# Mutating a nanobody against a PTS EIIB type-2 domain-containing protein

The target is a PTS EIIB type-2 domain-containing protein from Mycoplasmatota, possibly just one domain of it.

Target sequence: MKIKCVCGSGLGSSLLLELNVKSVLEKLKINYDSVEHTNISSFDSFDVDLVIIGADVAPSLDFDKSKMVILTNILSKEELEIKLKKTLKIS

Starting nanobody, numbered sequentially along the chain: QVQLAESGGGLVQPGGSLRLSCSASGGSSLLIVEGWYRQAPGKQRELVASITPRVPGGTNYADSVKGRFTISRDNVEKRVYLEMNNLKPEDTAVYYCNAQSFADEYWGQGTQVTVSS

Predicted structure:
């Protein structure tokens, strides 16, 4: 499972989001192949299984919405965990 | 499109055992959850067991089958198994393989399991 993190606040916020995604996936013991951060202008959909993205930029991303986790607060691990579980169909 | 095929159904005596197998083919979609459902005549289709391959110990069972049924997955062959032990007449149903991707849900054609003396 290859994951990309995208936010509108620049590379610093995308890196923090990436670290939070890794932390939550590891807490939940979910196996993943990669988690990487990128800005929207450099985003490539090739071989991407899941995108974690801020609500401010999500409408601008051309990607399958069923494969997107859209966050209103990109720094909230609680929001991230809830929405990751829902998208990954984990109770 | 992912295609699911079940095998291993049949007629068995009470207390007997069967092993169901489900194979997935025909697609590149990432499967998130796989499992078995069953439907008895006049009843709604119910979850029997599910597996989330990316979560160690990511199995779930209906209360009626706990301790008797075991779900497992061969990740290399992309096969899901249901080992059914100590079968009861109440386990008589059509058993369906199910798989879920992010966007889609897939169903097998079903295999009949009949538990009768």

All structures and binding outcomes here are computational predictions, not measurements.

## Variant 1: I32L

Briefly, what does I32L do to predicted binding?

Result: It improves it greatly, and the variant becomes the best design so far. In the binder's CDR1, leucine rests against target L88 and K89 just as isoleucine does, while binder F102 gains a contact with target S66. Leucine branches farther from the backbone, which may let the same hydrophobic bulk settle more comfortably.

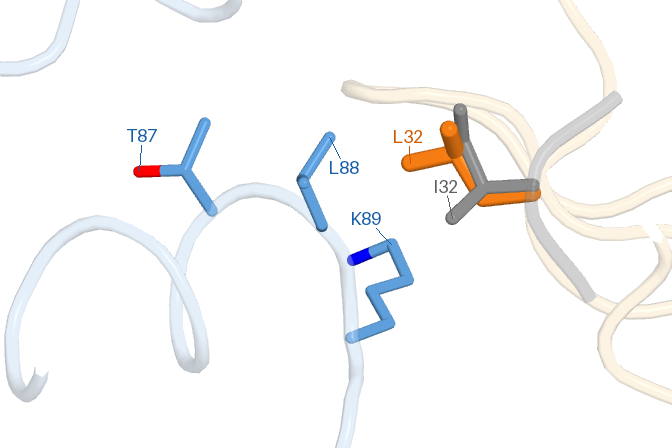
I32L beside target T87, L88 and K89, with the old side chain in gray, the new one in orange and target residues in blue. Here and below, any dashes link polar atoms that lie close in one sampled model; only those that persist from model to model count as bonds in the text.

## Variant 2: S101N

Is the S101N variant predicted to bind worse than the best design so far?

Result: Yes, worse, so serine stays. At this CDR3 position, both serine and the larger asparagine only graze target K89. The contacts do not explain the decline.

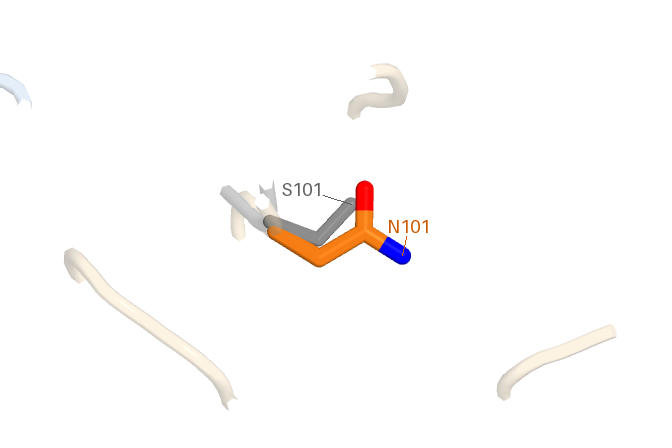
S101N, with no target residue near enough to draw.

## Variant 3: R54A/P56G/Q100G

True or false: R54A/P56G/Q100G would cost the binder some predicted binding.

Result: True, much is lost, and none of the mutations is kept. Beforehand, CDR2's R54 lies against target M1 and shares a backbone-to-backbone hydrogen bond with target N31. Binder P56 brushes target K29 and N31, and CDR3's Q100 contacts target K89. Afterward, the model cannot place the binder reliably. Trimmed side chains and two flexible glycines may loosen both loops, but no single mutation can be blamed.

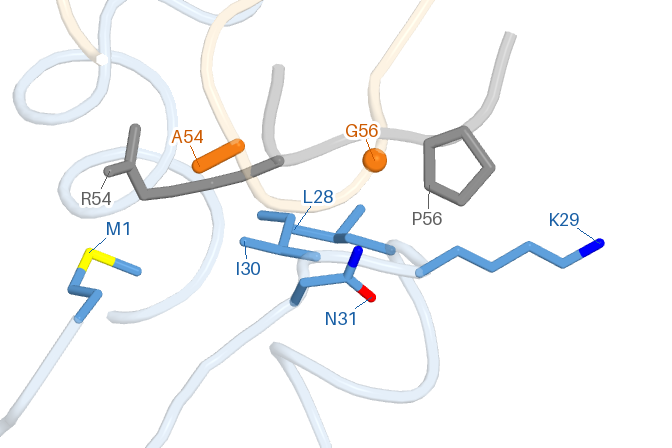
R54A and P56G, overlaid on the earlier design's pose, near target M1, K29, I30 and N31.

## Variant 4: F102E

In short, how does F102E affect modelled binding?

Result: It impairs it severely, so phenylalanine stays. The ring of CDR3's F102 nestles among target L50, S66, K67, T87 and L88, whereas glutamate yields no dependable docking. Despite the nearby lysine, this patch probably favors a nonpolar surface over a charge that is costly to pull out of water.

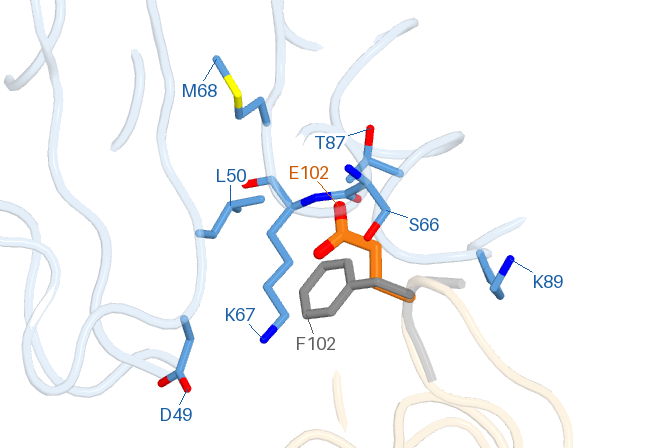
F102E, overlaid on the earlier design's pose, near target L50, S66, K67 and T87.

## Variant 5: Q100D

Is the Q100D variant expected to bind worse than the best design so far?

Result: Yes, worse, and it is dropped. Aspartate contacts target K89 as glutamine does, and binder S101 and F102 even gain backbone hydrogen bonds to that lysine. The contacts do not account for the loss. An acid beside a lysine looks attractive, but neither that pairing nor extra hydrogen bonds guarantee a better design.

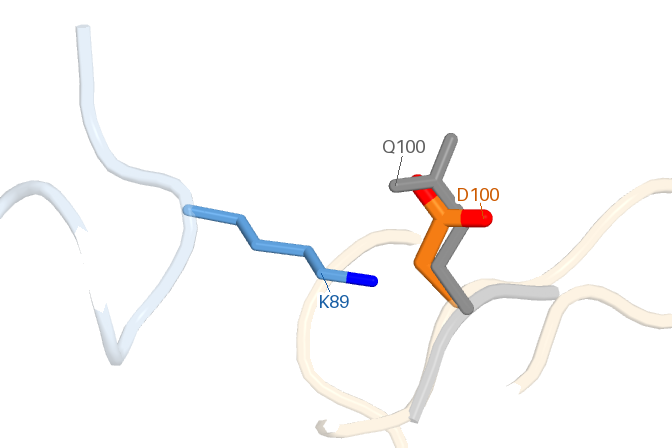
Q100D beside target K89.

## Variant 6: F102I

True or false: F102I would weaken computed binding.

Result: True, it weakens, and F102 remains. Isoleucine keeps the contact with target K67 but gives up L50, S66, T87 and L88. Binder L32 also loses touch with target K89. Hydrophobicity alone seems insufficient here, as a short, branched side chain probably cannot span the patch that a flat ring covers.

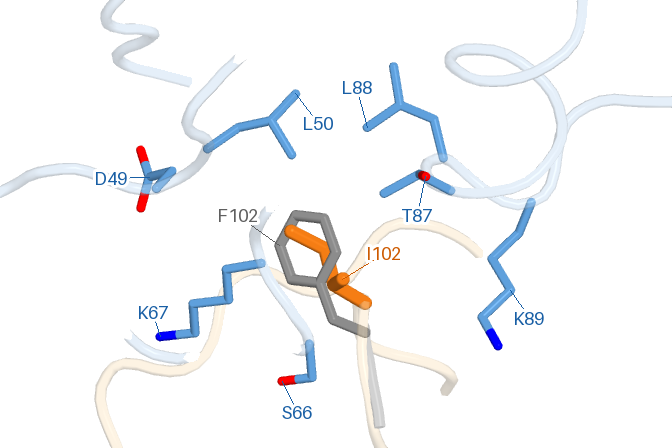
F102I among target L50, S66, K67, T87 and L88.

## Variant 7: F102D

Briefly, what does F102D mean for predicted binding?

Result: It impairs it sharply and is rejected. The ring's contacts with target L50, S66, K67, T87 and L88 give way to an uncertain placement of the whole binder. Aspartate is charged like glutamate and shorter still, reinforcing the inference that this site needs nonpolar bulk.

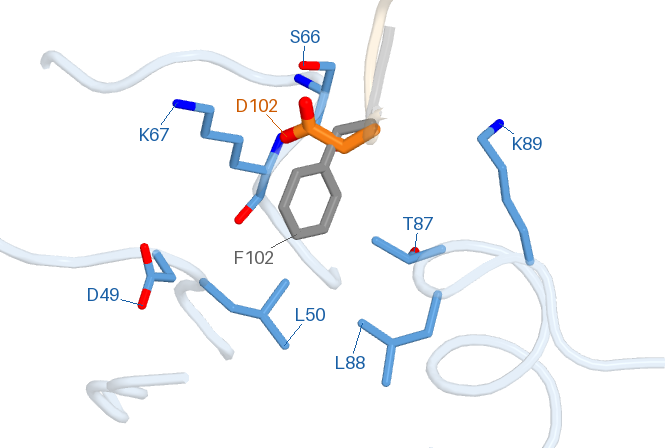
F102D, overlaid on the earlier design's pose, near target L50, S66, K67, T87 and L88.

## Variant 8: S101E

Does the S101E variant bind worse in the model than the best design so far?

Result: Yes, far worse, so S101 is retained. Serine only skims target K89, yet with glutamate no convincing complex emerges. Since asparagine also does harm, a small residue may be needed to shape CDR3 next to binder F102. A position can matter while making little contact itself.

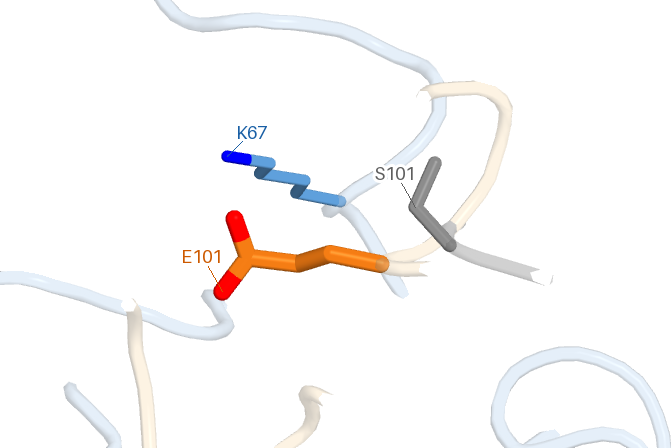
S101E near target K67.

## Variant 9: R54G/S101D/F102Y

True or false: R54G/S101D/F102Y would reduce predicted binding.

Result: True, by a wide margin, and the set is discarded. The model finds no trustworthy arrangement to replace R54's contacts with target M1 and N31, S101's light touch on target K89, and F102's fit around target L50 and L88. The acid at 101 is a suspect, given S101E, but the flexible glycine or tyrosine's added hydroxyl could also contribute.

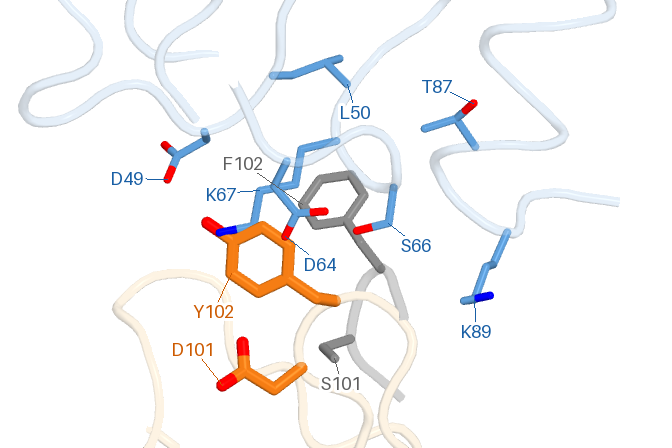
F102Y and S101D, overlaid on the earlier design's pose, near target L50, S66, K67, T87 and K89.

## Variant 10: P53L

What does P53L do to expected binding?

Result: It improves it, and the best design so far now carries I32L/P53L. In CDR2, proline makes no lasting contact with the target, while leucine forms a backbone hydrogen bond to target N31. Binder T52 also comes to rest on target I90, and binder V55 on target I30. Replacing proline frees the backbone and restores an amide hydrogen, which may help the loop meet this surface.

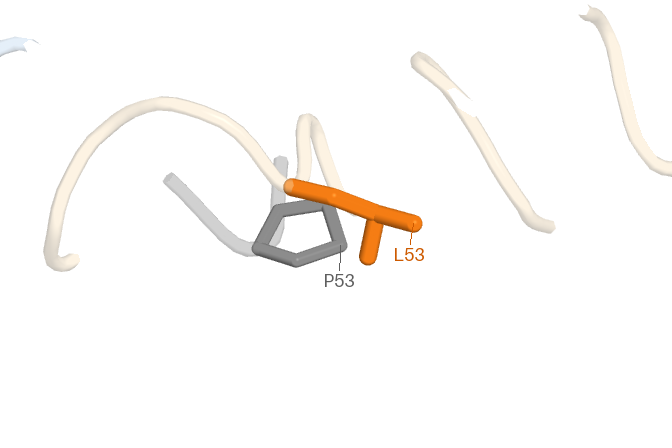
P53L, with no target residue close enough to show.

## Variant 11: L53S

Is the L53S variant predicted to bind worse than the best design so far?

Result: Yes, worse, so leucine stays. The hydrogen bond to target N31 fades to a glancing contact, binder T52 leaves target I90, and binder R54 leaves target M1. Serine also has a free backbone amide, so leucine's advantage probably involves its hydrophobic bulk helping to position the loop.

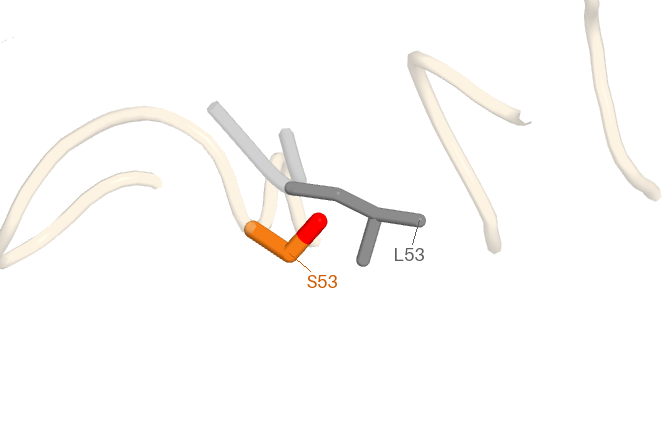
L53S, with no target residue within drawing range.

## Variant 12: L30E/L32F/F102Y

True or false: L30E/L32F/F102Y would cost the binder some modelled binding.

Result: True, a great deal, and all three are dropped. In the best design so far, binder L30 lies against target M1 and D49, L32 against target L88 and K89, and F102 in its patch around target L50. The variant has no well-defined binding position. Glutamate could repel target D49, and the larger side chains could crowd their sites, but these effects cannot be separated.

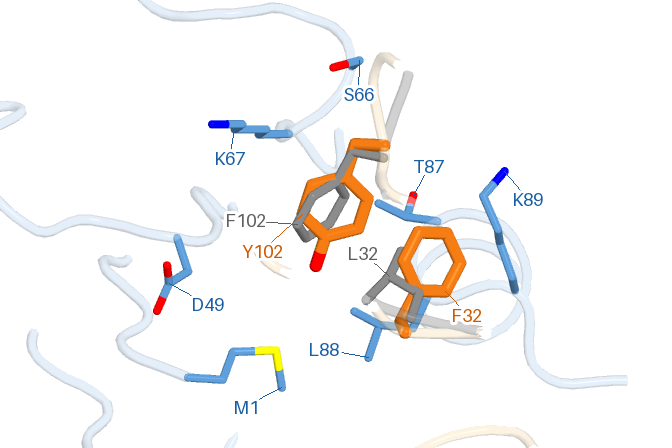
F102Y and L32F, overlaid on the earlier design's pose, near target K67, T87, L88 and K89.

## Variant 13: R54H

Briefly, how does R54H change predicted binding?

Result: It has essentially no effect, and R54 stays for now. Histidine preserves the contact with target M1 and the backbone-to-backbone bond with target N31, but lacks a further hydrogen bond that arginine now makes to N31. Binder T52 and V55 also lose their contacts with target I90 and I30, respectively. Those interactions, and arginine's full positive charge, appear dispensable in this setting.

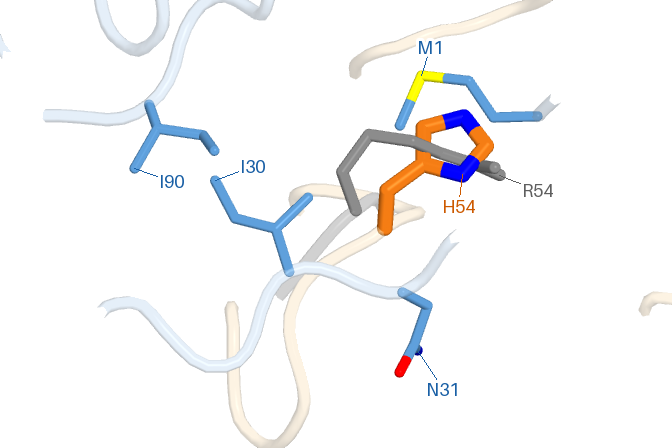
R54H near target M1, I30, N31 and I90.

## Variant 14: R54F/S101E/F102Y

Is the R54F/S101E/F102Y variant expected to bind worse than the best design so far?

Result: Yes, much worse, and it is set aside. With no reliable docking, the earlier contacts cannot be traced: R54 with target M1 and N31, S101 marginally with target K89, and F102 around target L50. S101E alone is very damaging in an earlier design and could suffice here, so little can be concluded about either aromatic mutation.

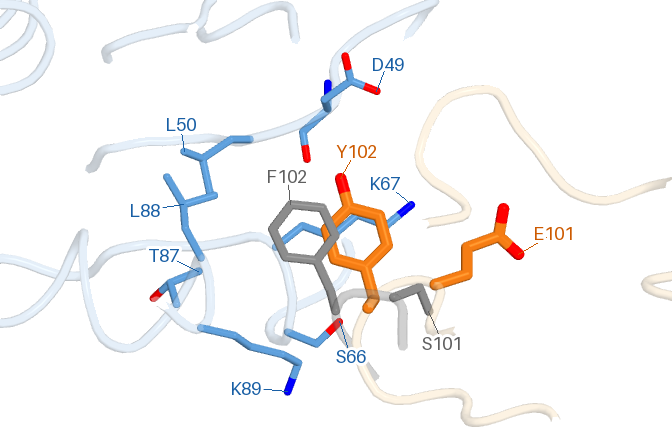
F102Y and S101E, overlaid on the earlier design's pose, near target L50, S66, K67, T87, L88 and K89.

## Variant 15: L32Y

True or false: L32Y would lower computed binding.

Result: True, steeply, so L32 is kept. Leucine sits against target L88 and K89, while tyrosine leaves the model unsure where the binder goes. A long, rigid ring with a polar tip may not fit there. Given the gap between isoleucine and leucine, this position seems highly sensitive to shape.

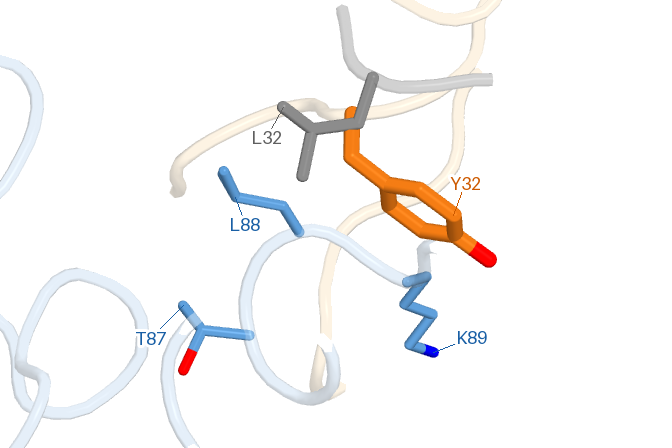
L32Y near target T87, L88 and K89.

## Variant 16: L30M/R54T/V55N

In short, what does L30M/R54T/V55N do to predicted binding?

Result: It improves it, and all three mutations join the best design so far. Binder M30 keeps leucine's contacts with target M1 and D49. T54 rests on target I90 in place of arginine's interactions with target M1 and N31. N55 trades valine's contacts with target I30 and I90 for a backbone-to-backbone hydrogen bond with target K29.

Elsewhere, binder L53 reaches target I30, and binder S101 gains a backbone hydrogen bond to target K89. Binder T52, P56 and Q100 lose their contacts with target I90, K29 and K89, respectively. CDR2 appears to settle differently, but this variant alone cannot show which mutation helps.

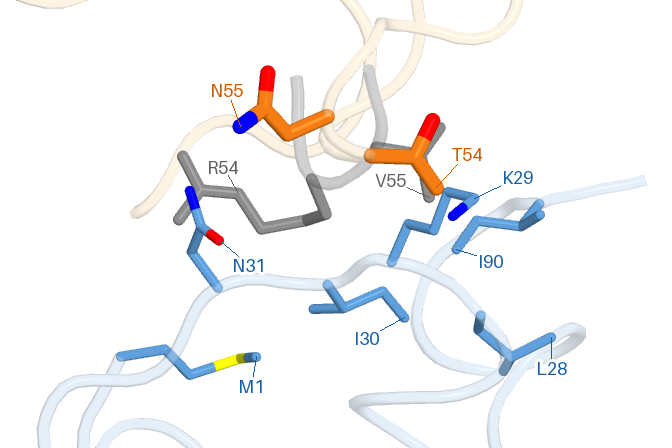
R54T and V55N near target M1, K29, I30, N31 and I90.

## Variant 17: T54R

Is the T54R variant predicted to bind worse than the best design so far?

Result: Yes, far worse, so threonine stays. Where threonine sits against target I90, arginine only brushes target K29, I30, N31 and I90. Binder L53 loses target I30, and binder N55 loses its bond to target K29. Compact threonine, with its methyl group, probably suits this arrangement of the loop. Arginine serves in earlier designs with L30 and V55, so the preference seems to depend on the rest of the binder.

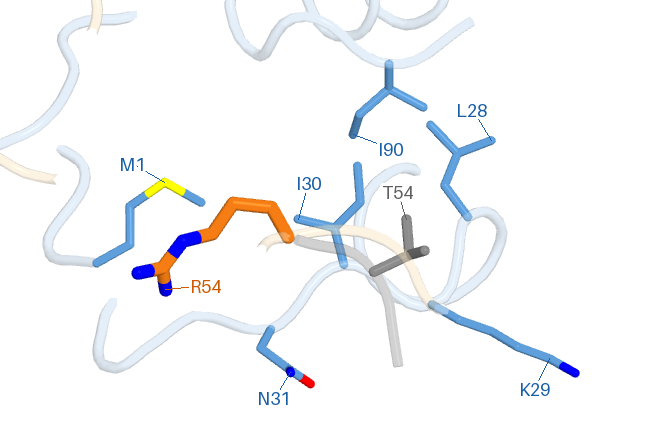
T54R near target K29, I30, N31 and I90.

## Variant 18: N55V

True or false: N55V would cost the binder some predicted binding.

Result: False; predicted binding is about the same, and N55 remains. Valine exchanges the backbone bond with target K29 for contact with target I90. Binder T54 gains a backbone-to-backbone bond with target N31, P56 meets N31, and Q100 regains target K89. Meanwhile, binder V33 loses K89, S101 loses its bond to K89, and L53 leaves target I30. The trades apparently balance, suggesting that asparagine is not essential to the gain from L30M/R54T/V55N.

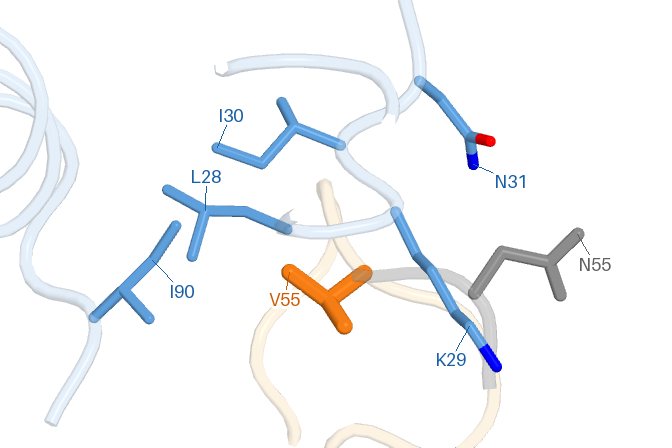
N55V near target K29, I30, N31 and I90.

## The final design

The best design overall is variant 16, carrying L30M/I32L/P53L/R54T/V55N. It is predicted to bind far better than the starting nanobody, and its interface is modelled with confidence.

Final sequence: QVQLAESGGGLVQPGGSLRLSCSASGGSSMLLVEGWYRQAPGKQRELVASITLTNPGGTNYADSVKGRFTISRDNVEKRVYLEMNNLKPEDTAVYYCNAQSFADEYWGQGTQVTVSS

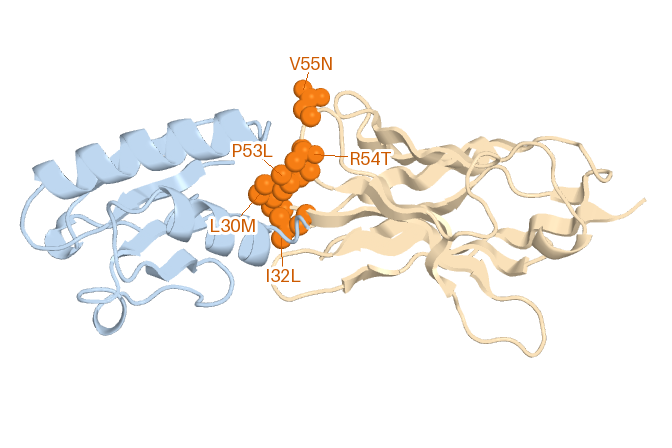
The final complex, with the target in pale blue, the binder in pale orange and side chains that differ from the start as orange spheres.

## What this target wants from a binder

The predictions favor nonpolar side chains of well-matched shape. Binder position 102 makes the broadest contact and prefers phenylalanine against target L50, S66, K67, T87 and L88. Position 32 prefers leucine against target L88 and K89, with binder V33 also touching K89. Leucine or methionine at 30 covers target M1 and D49, though L30M is never tested alone.

In CDR2, the predictions favor leucine at 53, against target I30, and threonine at 54, against target I90. Position 55 accepts asparagine or valine. In CDR3, they favor a small serine at 101, which makes a backbone hydrogen bond to target K89, and glutamine over aspartate at 100.

The modelled outcomes argue against acids at binder positions 100 to 102, despite the target's nearby lysines. They also disfavor tyrosine at 32, proline or serine at 53, asparagine at 101, isoleucine at 102, and arginine at 54 alongside M30 and N55. Tyrosine at 102 appears only in poorly performing combinations, so its own effect remains unknown.